Interviewer: How does a nanobody grip a surface of exposed aromatic rings and polar amides, where the rings need covering but a buried amide needs a hydrogen-bond partner? That is the problem posed by this cellulose binding domain-containing protein from Streptosporangiaceae.

The target sequence: APSTQYQFYVIARDAAGNSSPPSGAVTFTTTSGGTGGGCSAAYKVTNSWQGNFQGEVTVQNTGTKATAGWTVKWTFPNGQKITTMWNGTYTQSGGDVTVKNAGYNGTLQPGASALLGFQATWTGTNGLPTGVTCTAS

The starting nanobody: QVQLQESGGGLVQAGGSLRLSCKASGITVSSANVTWYRQAPGKERELVALIQYEGHIYTVDSVKGRFTISRDNVQNTVYLEMNNLKPEDTAVYYCNALDIRRGKFYWGQGTQVTVSS

Predicted complex (target, then binder):
């Protein structure tokens, strides 16, 4: 089975207003079985403030055929709770998150990407998610 | 009870300007992180610009230098000033607010911007 490795980057903002683009958190691919390969997902924090943060997940078709849809899963380690999401639909049970494509971004040509965003709460620590996986259908 | 009302959209020729407004009621924009998003038909909703309650501003590269987000605490309104508009800016524009005290997000209903060539 493919392995998953996590990296987390804090988004830096200067005091003068405009900021650099989001720094990338690197979350490594899980390739599902099947023809043409699968997909990858990269999780990153794009904005963080007291008790709340915004994250993004980039899903990329790493296979040789267009996807019919995609599912991303991860586990929050510190009780983080998603409050809203766009460009994807989610369920969450405890720390376990499942996200499926929206109605308009499930078909990805080889090498193409979808970008979903979410907003979530945290208390104490906003630690890296574990077990980020991507499955293409 | 909480409402975000977008206004200021419309039809404009390329190179023109519009100012969008997001007027809040039931929450105070000075205690909120407010973000403008846009979504064209069949495309993903995307972030355009944000202003955090502390005053920090971020604007995506594709509109940097053309779009400016600002806040008027007296009018309880966040603006998106859009200059040098291009046909690819055509979309429904949505205001989203995170009320920091409640930890809740609210969305407006959107306002259409159409840029003709």
């Amino acid at each position: 089975a493919p392995s998953t490795q996590y990296q987390f980057y804090v988004i830096a903002r200067d005091a003068a207003g405009n900021s650099s683009p989001p720094s990338g958190a690197v979350t490594f691919t899980t390739t599902s079985g099947g023809t043409g390969g699968g997909c990858s997902a990269a999780y990153k924090v794009t904005n963080s403030w007291q008790g709340n943060f915004q994250g993004e997940v980039t899903v990329q078709n790493t296979g040789t055929k267009a996807t019919a849809g995609w599912t991303v899963k991860w586990t929050f380690p510190n009780g983080q709770k998603i409050t809203t999401m766009w460009n994807g639909t989610y369920t969450q049970s405890g720390g376990d998150v499942t996200v499926k494509n929206a109605g308009y971004n499930g078909t990805l040509q080889p090498g193409a990407s979808a970008l979903l965003g979410f907003q979530a709460t945290w208390t104490g620590t906003n630690g890296l998610p574990t077990g980020v996986t991507c499955t293409a259908s | 009870q909480v409402q975000l009302q977008e206004s200021g959209g419309g039809l404009v020729q390329a190179g023109g300007s519009l100012r969008l407004s997001c007027k809040a009621s039931g929450i105070t924009v000075s205690s909120a992180n407010v973000t403008w998003y846009r979504q064209a038909p069949g495309k993903e909703r995307e972030l355009v610009a944000l202003i955090q309650y502390e005053g920090h501003i971020y604007t995506v590269d594709s509109v940097k230098g053309r779009f400016t987000i600002s806040r008027d605490n007296v009018q309880n309104t966040v603006y998106l000033e859009m200059n040098n508009l291009k046909p690819e800016d055509t979309a429904v524009y949505y205001c989203n607010a995170l009320d920091i005290r409640r930890g809740k997000f609210y969305w407006g209903q959107g306002t259409q911007v159409t840029v003709s060539s």

Designer: All structures and outcomes here are computed, so they are plausible but unconfirmed by measurement. Numbering runs sequentially along each chain, without an antibody scheme.

At the start, the binder's framework residues Tyr37, Arg45 and Trp107 rest against target Trp86, while its Glu44 reaches target Asn87, Tyr104 and Asn105. In CDR3, Leu98 and Ile100 cover target Trp49, and Phe105 meets target Gln119.

Interviewer: Each candidate adds mutations to the baseline, the best design so far. Take N33F+Q52R+I57E. Binder Asn33 grazes target Trp49, while Gln52 and Ile57 have no steady partner. What happens?

Designer: The predicted effect is negative. No reliable pose emerges, so the contacts cannot say whether the ring or either charge is responsible.

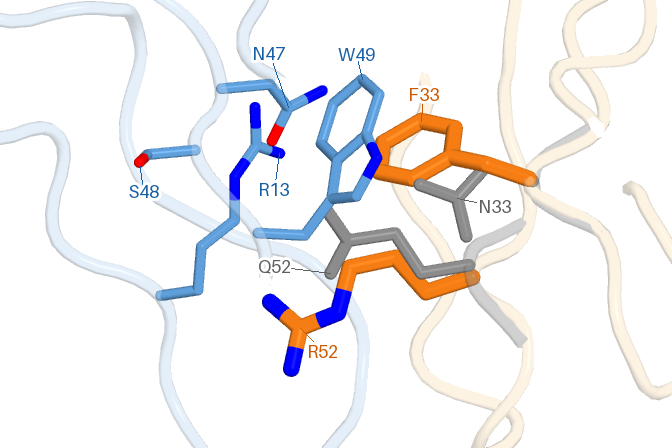
Q52R and N33F overlaid on the earlier pose near target Asn47 and Trp49, with old side chains gray, new ones orange and target residues blue. These views use one predicted model apiece and draw its polar contacts as dashes; a bond that most other predictions lack is treated as absent in the text.

Interviewer: And Y53W+H56Y? Neither of these CDR2 residues touches the target consistently.

Designer: That is predicted to strengthen binding, and it becomes the baseline. The pose shifts, yet neither new ring finds a steady partner, so direct contacts leave the gain unexplained.

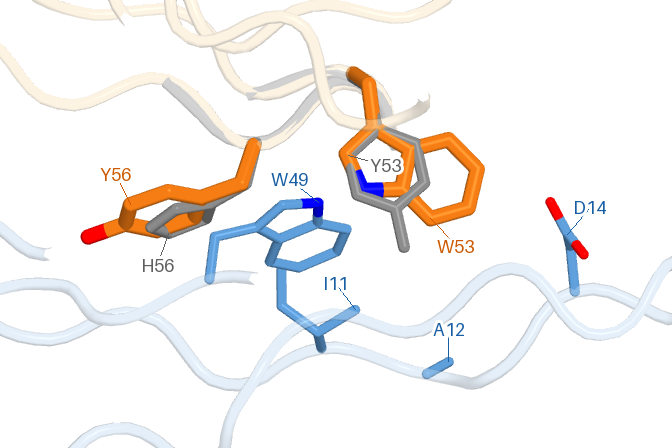
Y53W and H56Y near target Ile11, Asp14 and Trp49, with the old binder overlaid on the new pose.

Interviewer: L98M+I100Y+F105T changes CDR3. Leu98 and Ile100 lie against target Trp49, Ile100 also hydrogen-bonding to it through its backbone, and Phe105 covers target Asn52, Phe53 and Gln119.

Designer: It is predicted to destabilize the complex severely, leaving no dependable pose. Threonine probably cannot cover what a phenyl ring does, though the changes beside Trp49 may contribute.

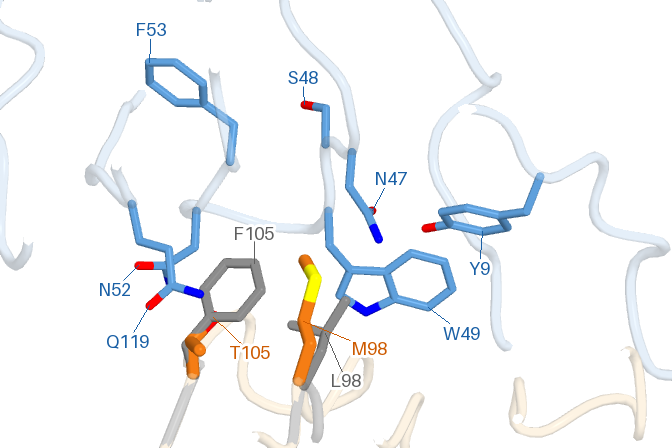
F105T and L98M overlaid on the earlier pose near target Trp49, Phe53 and Gln119.

Interviewer: What about W53H+D99W+G103S? Binder Trp53 has no steady contact, Asp99 brushes target Trp49, and the Gly103 backbone hydrogen-bonds to target Asn52.

Designer: This is a much poorer predicted binder, with no trustworthy placement. Glycine allows backbone angles that other residues resist, so serine may distort the loop, as might a bulky tryptophan at 99.

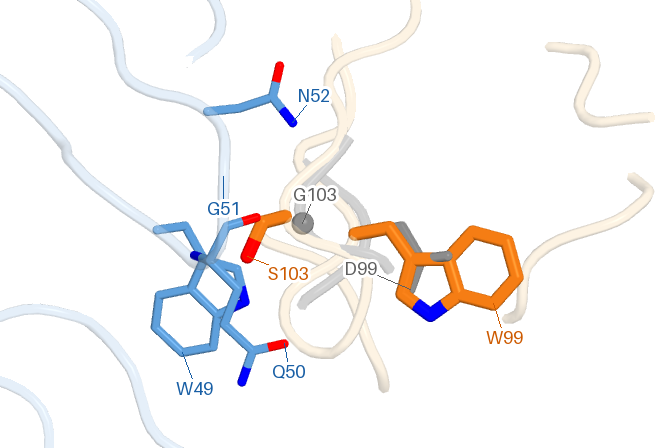
G103S and D99W overlaid on the earlier pose near target Trp49, Gln50 and Asn52.

Interviewer: L98E+D99E+F105D puts acids where binder Leu98 and Asp99 meet target Trp49, and where Phe105 covers target Asn52, Phe53 and Gln119.

Designer: It is predicted to weaken binding sharply, and the pose is undefined. Carboxylates are costly to strip of water, and this patch offers no positive charge in compensation, which is a likely cause.

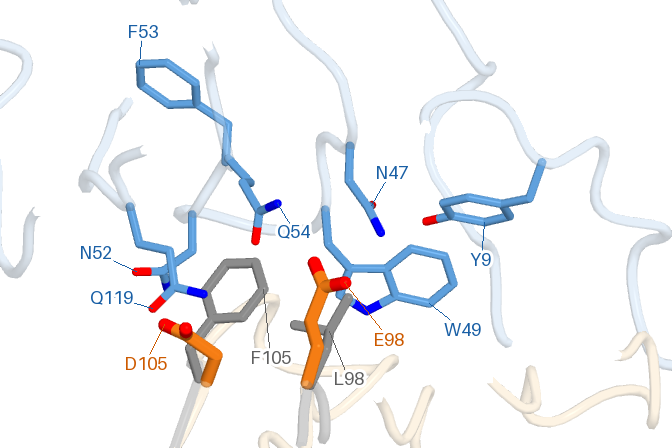
F105D and L98E overlaid on the earlier pose near target Trp49, Phe53 and Gln119.

Interviewer: How does N33L+L50P fare? Binder Asn33 now just reaches target Tyr9, and Leu50 has no regular partner.

Designer: The predicted effect is strongly negative, with no settled pose. Little direct contact is at stake, but proline removes a backbone hydrogen-bond donor and could disturb the strand leading into CDR2.

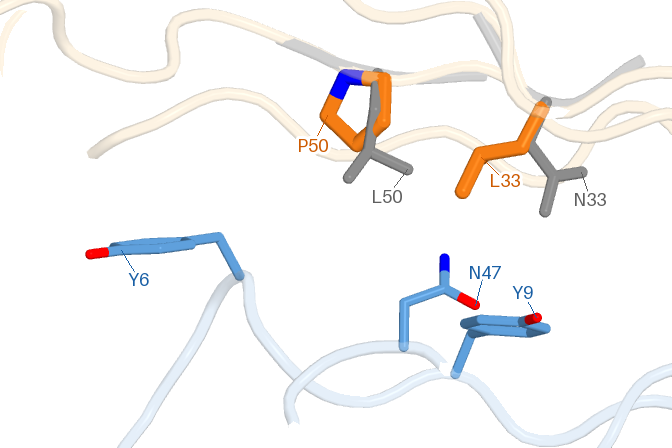
N33L and L50P overlaid on the earlier pose near target Tyr6, Tyr9 and Asn47.

Interviewer: Consider L98I+G103L. Binder Leu98 sits against target Trp49, and Gly103 makes its backbone bond to target Asn52.

Designer: The pair is predicted to impair binding greatly, and no credible pose remains. Isoleucine keeps the hydrophobic character, so I suspect crowding at 103 more, although its different branching could also matter.

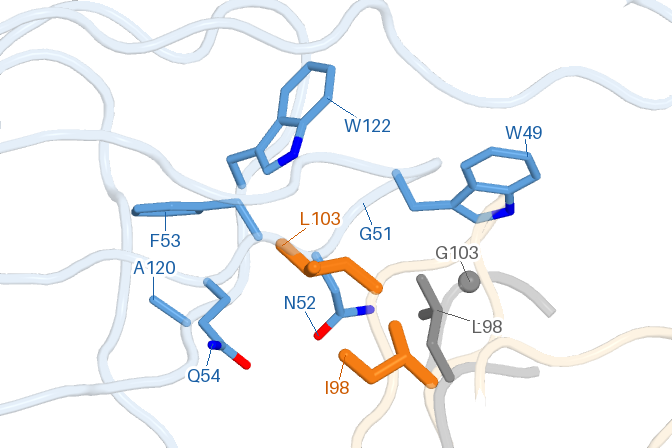
G103L and L98I overlaid on the earlier pose near target Trp49, Asn52 and Phe53.

Interviewer: In Y58W+R102Y+G103N, binder Tyr58 starts against target Tyr6, Arg102 skims target Gln50, and Gly103 bonds to target Asn52.

Designer: This candidate is also a far poorer predicted binder, without a clear pose. Replacing Gly103 is a recurring suspect, but the new rings could share the blame.

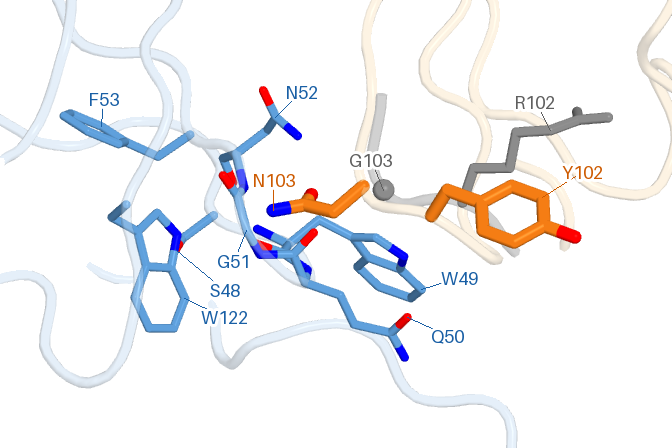
G103N and R102Y overlaid on the earlier pose near target Trp49, Gln50 and Asn52.

Interviewer: What does Q52R+I100R do? Binder Gln52 lightly touches target Tyr9 and Ile11, while Ile100 has both packing and a backbone bond with target Trp49.

Designer: It is predicted to stabilize the complex substantially, and becomes the baseline. The pose shifts, bringing binder Arg52 against target Asn18 and binder Tyr58 against target Ala16. Arg100 keeps both interactions with Trp49, and arginine can suit an indole ring through its long chain and positive charge. Neither mutation earns sole credit. Q52R also appears in the first candidate, so its surroundings seem to matter.

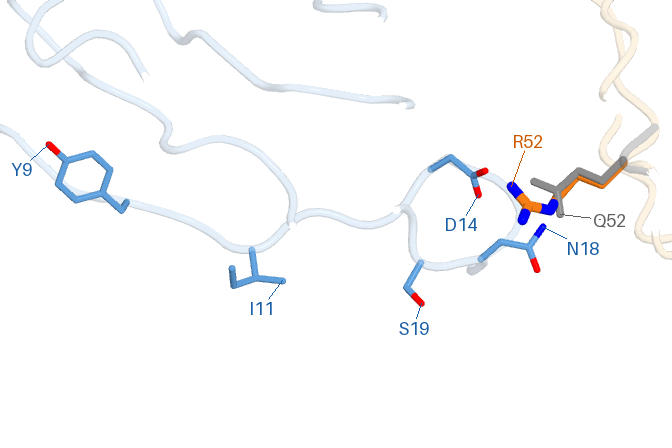
Q52R near target Ile11, Asp14 and Asn18.

Interviewer: Now A32S+F105Y. Binder Ala32, in CDR1, has no steady contact, and Phe105 lies across target Asn52, Phe53, Gln54 and Gln119.

Designer: That is predicted to weaken binding considerably. Tyr105 keeps the packing and adds a hydrogen bond to the backbone of target Gln54, while Ser32 finds no partner. Binder Trp107 loses its packing against target Gln119, but the contacts hardly explain so large a drop.

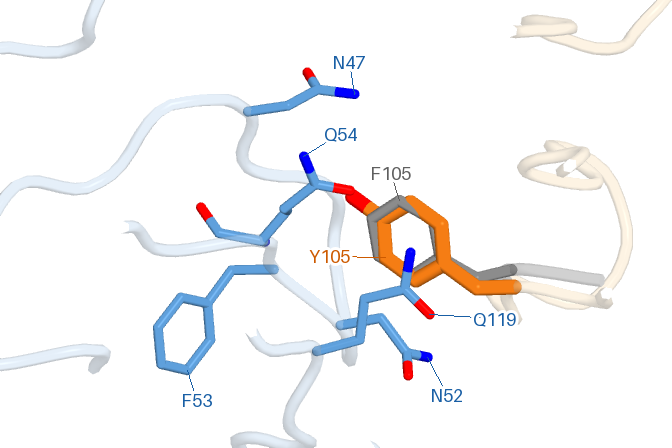
F105Y among target Asn52, Phe53, Gln54 and Gln119.

Interviewer: And Y56H+N96Y? Binder Tyr56 lacks a steady partner, and Asn96 only grazes target Gln119.

Designer: It is a poorer predicted binder. His56 stays out of contact, whereas Tyr96 packs against target Gln54 and hydrogen-bonds to it and Gln119. Binder Arg52 also gains target Gly17. However, binder Tyr37 loses its hold on Gln54 and Trp86, and Leu98 loses Trp49. The larger ring may win its contacts by displacing established ones.

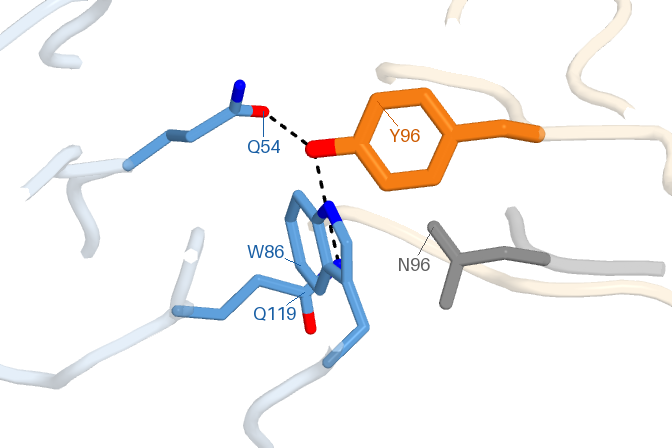
N96Y near target Gln54, Trp86 and Gln119.

Interviewer: Y58P+R100L alters binder Tyr58, which rests on target Ala15 and Ala16, and Arg100, which packs against and bonds to target Trp49.

Designer: The predicted effect is heavily negative. The pose moves and Pro58 has no steady contact, while Leu100 retains the packing and backbone bond. That points toward the lost tyrosine or a disturbed strand, though losing arginine's charge may also count.

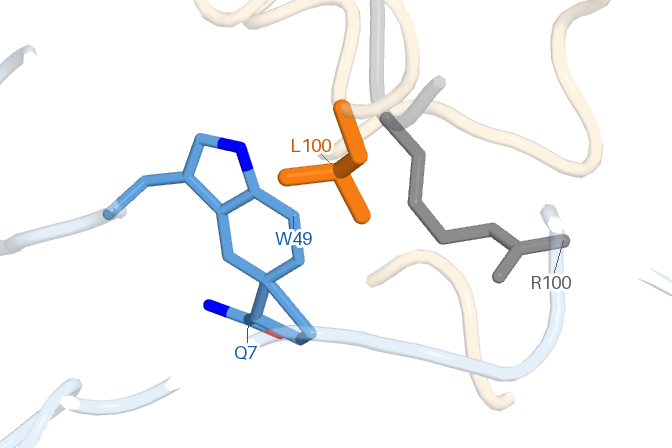
R100L near target Gln7 and Trp49.

Interviewer: Take Y58L+G103L+F105E. Binder Tyr58 touches those same alanines, Gly103 bonds to target Asn52, and Phe105 spans target Asn52, Phe53, Gln54 and Gln119.

Designer: These are predicted to destabilize the complex markedly, and no convincing pose is found. Lost aromatic cover, a crowded loop and a poorly accommodated acid are all plausible causes.

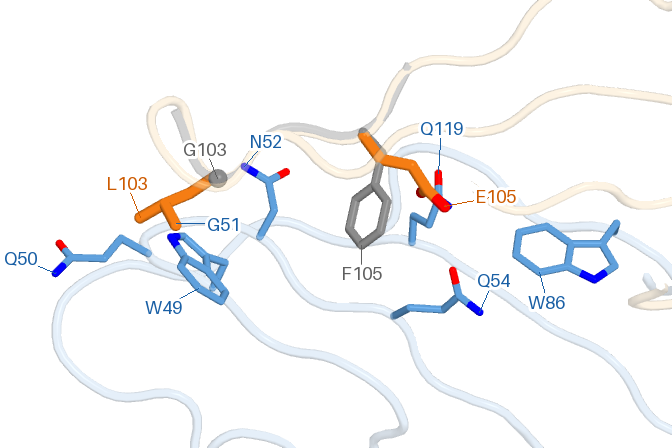
F105E and G103L overlaid on the earlier pose near target Asn52, Gln54 and Gln119.

Interviewer: What of S31G+R52K+F105Y? Binder Ser31 has no steady contact, Arg52 leans on target Asn18, and Phe105 covers the same patch around target Phe53.

Designer: This set is predicted to improve binding and is kept as the baseline. Tyr105 again bonds to the backbone of target Gln54. Gly31 has no partner, and Lys52 only skims target Ala16, Gly17 and Asn18. Around target Trp49, binder Trp53 gains packing as Leu98 loses it, and the Arg100 backbone gains a bond to target Gln50.

Since F105Y makes the same bond alongside A32S, that bond alone cannot explain the gain. The accompanying mutations may change how the loops settle.

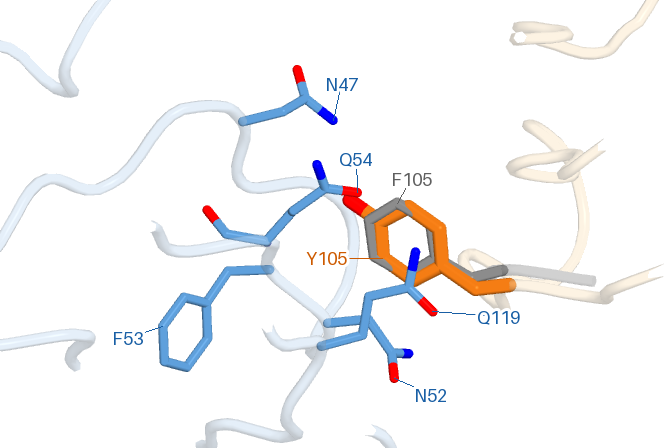
F105Y beside target Asn52, Phe53, Gln54 and Gln119.

Interviewer: How about L98R+G103A? Binder Leu98 now only brushes target Asn47 and Trp49, and Gly103 still bonds to target Asn52.

Designer: They are predicted to impair binding severely, with no reliable pose. Even a methyl group may be too much at 103, or position 98 may need leucine's shape to support the loop.

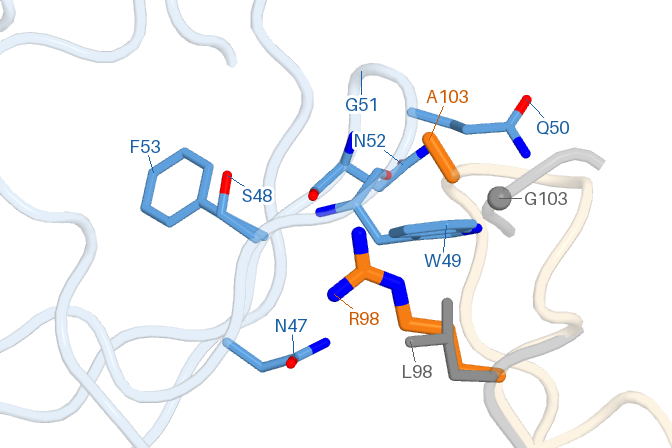
G103A and L98R overlaid on the earlier pose near target Asn47, Trp49 and Asn52.

Interviewer: And L50F+Y56S+N96L? Binder Leu50 grazes target Ala16, Tyr56 now packs against it, and Asn96 hydrogen-bonds to target Gln119.

Designer: The result is a much poorer predicted binder whose position is uncertain. Serine offers little cover for Ala16 and leucine's side chain cannot hydrogen-bond, so both are suspects, as is the added bulk at 50.

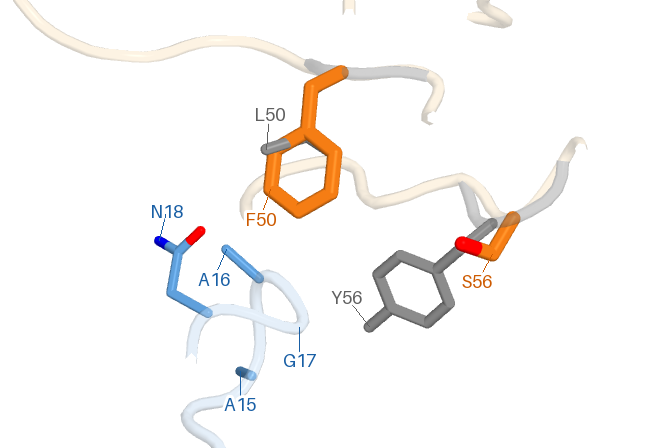
Y56S and L50F overlaid on the earlier pose near target Ala15, Ala16 and Asn18.

Interviewer: Which design comes out best overall?

Designer: The one carrying S31G+Q52K+Y53W+H56Y+I100R+F105Y. It is a far better predicted binder than the start, with a confidently modelled interface.

Its sequence: QVQLQESGGGLVQAGGSLRLSCKASGITVSGANVTWYRQAPGKERELVALIKWEGYIYTVDSVKGRFTISRDNVQNTVYLEMNNLKPEDTAVYYCNALDRRRGKYYWGQGTQVTVSS

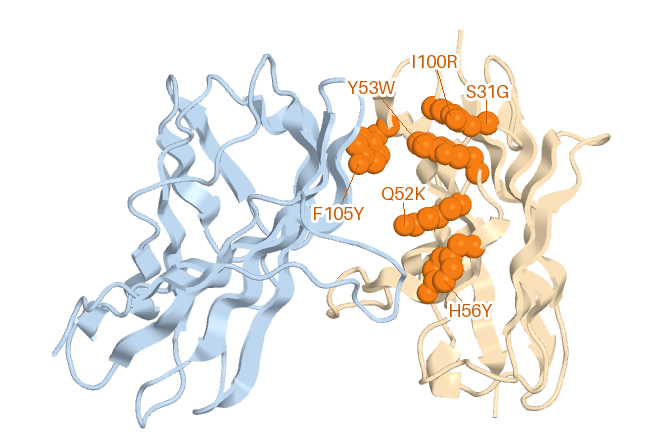
The whole final complex, with the target pale blue, the binder pale orange and side chains that differ from the start as orange spheres.

Interviewer: What does this target want from a binder?

Designer: The predictions favor covering its exposed tryptophans while satisfying the nearby polar groups. Binder Tyr37, Arg45 and Trp107 surround target Trp86, Glu44 bonds to target Asn105 and the Leu115 backbone, and Gln39 bonds to target Tyr104. These framework residues are never varied, so their case rests on contacts alone.

At target Trp49, the favored binder has tryptophan at 53 and arginine at 100, whose backbone bonds to Trp49 and Gln50. It keeps glycine at 103 for the bond to target Asn52, an aromatic ring at 105 over target Phe53 and Gln119, and a small polar residue at 96. Its Tyr56 and Tyr58 cover target Ala16, with a long basic side chain nearby at 52.

The predictions argue against replacing binder Gly103 or Leu98, putting small or acidic residues at 105, and introducing proline at 50 or 58. Because the mutations always come in groups, these preferences are inferred, and an added hydrogen bond should be weighed against the contacts lost elsewhere.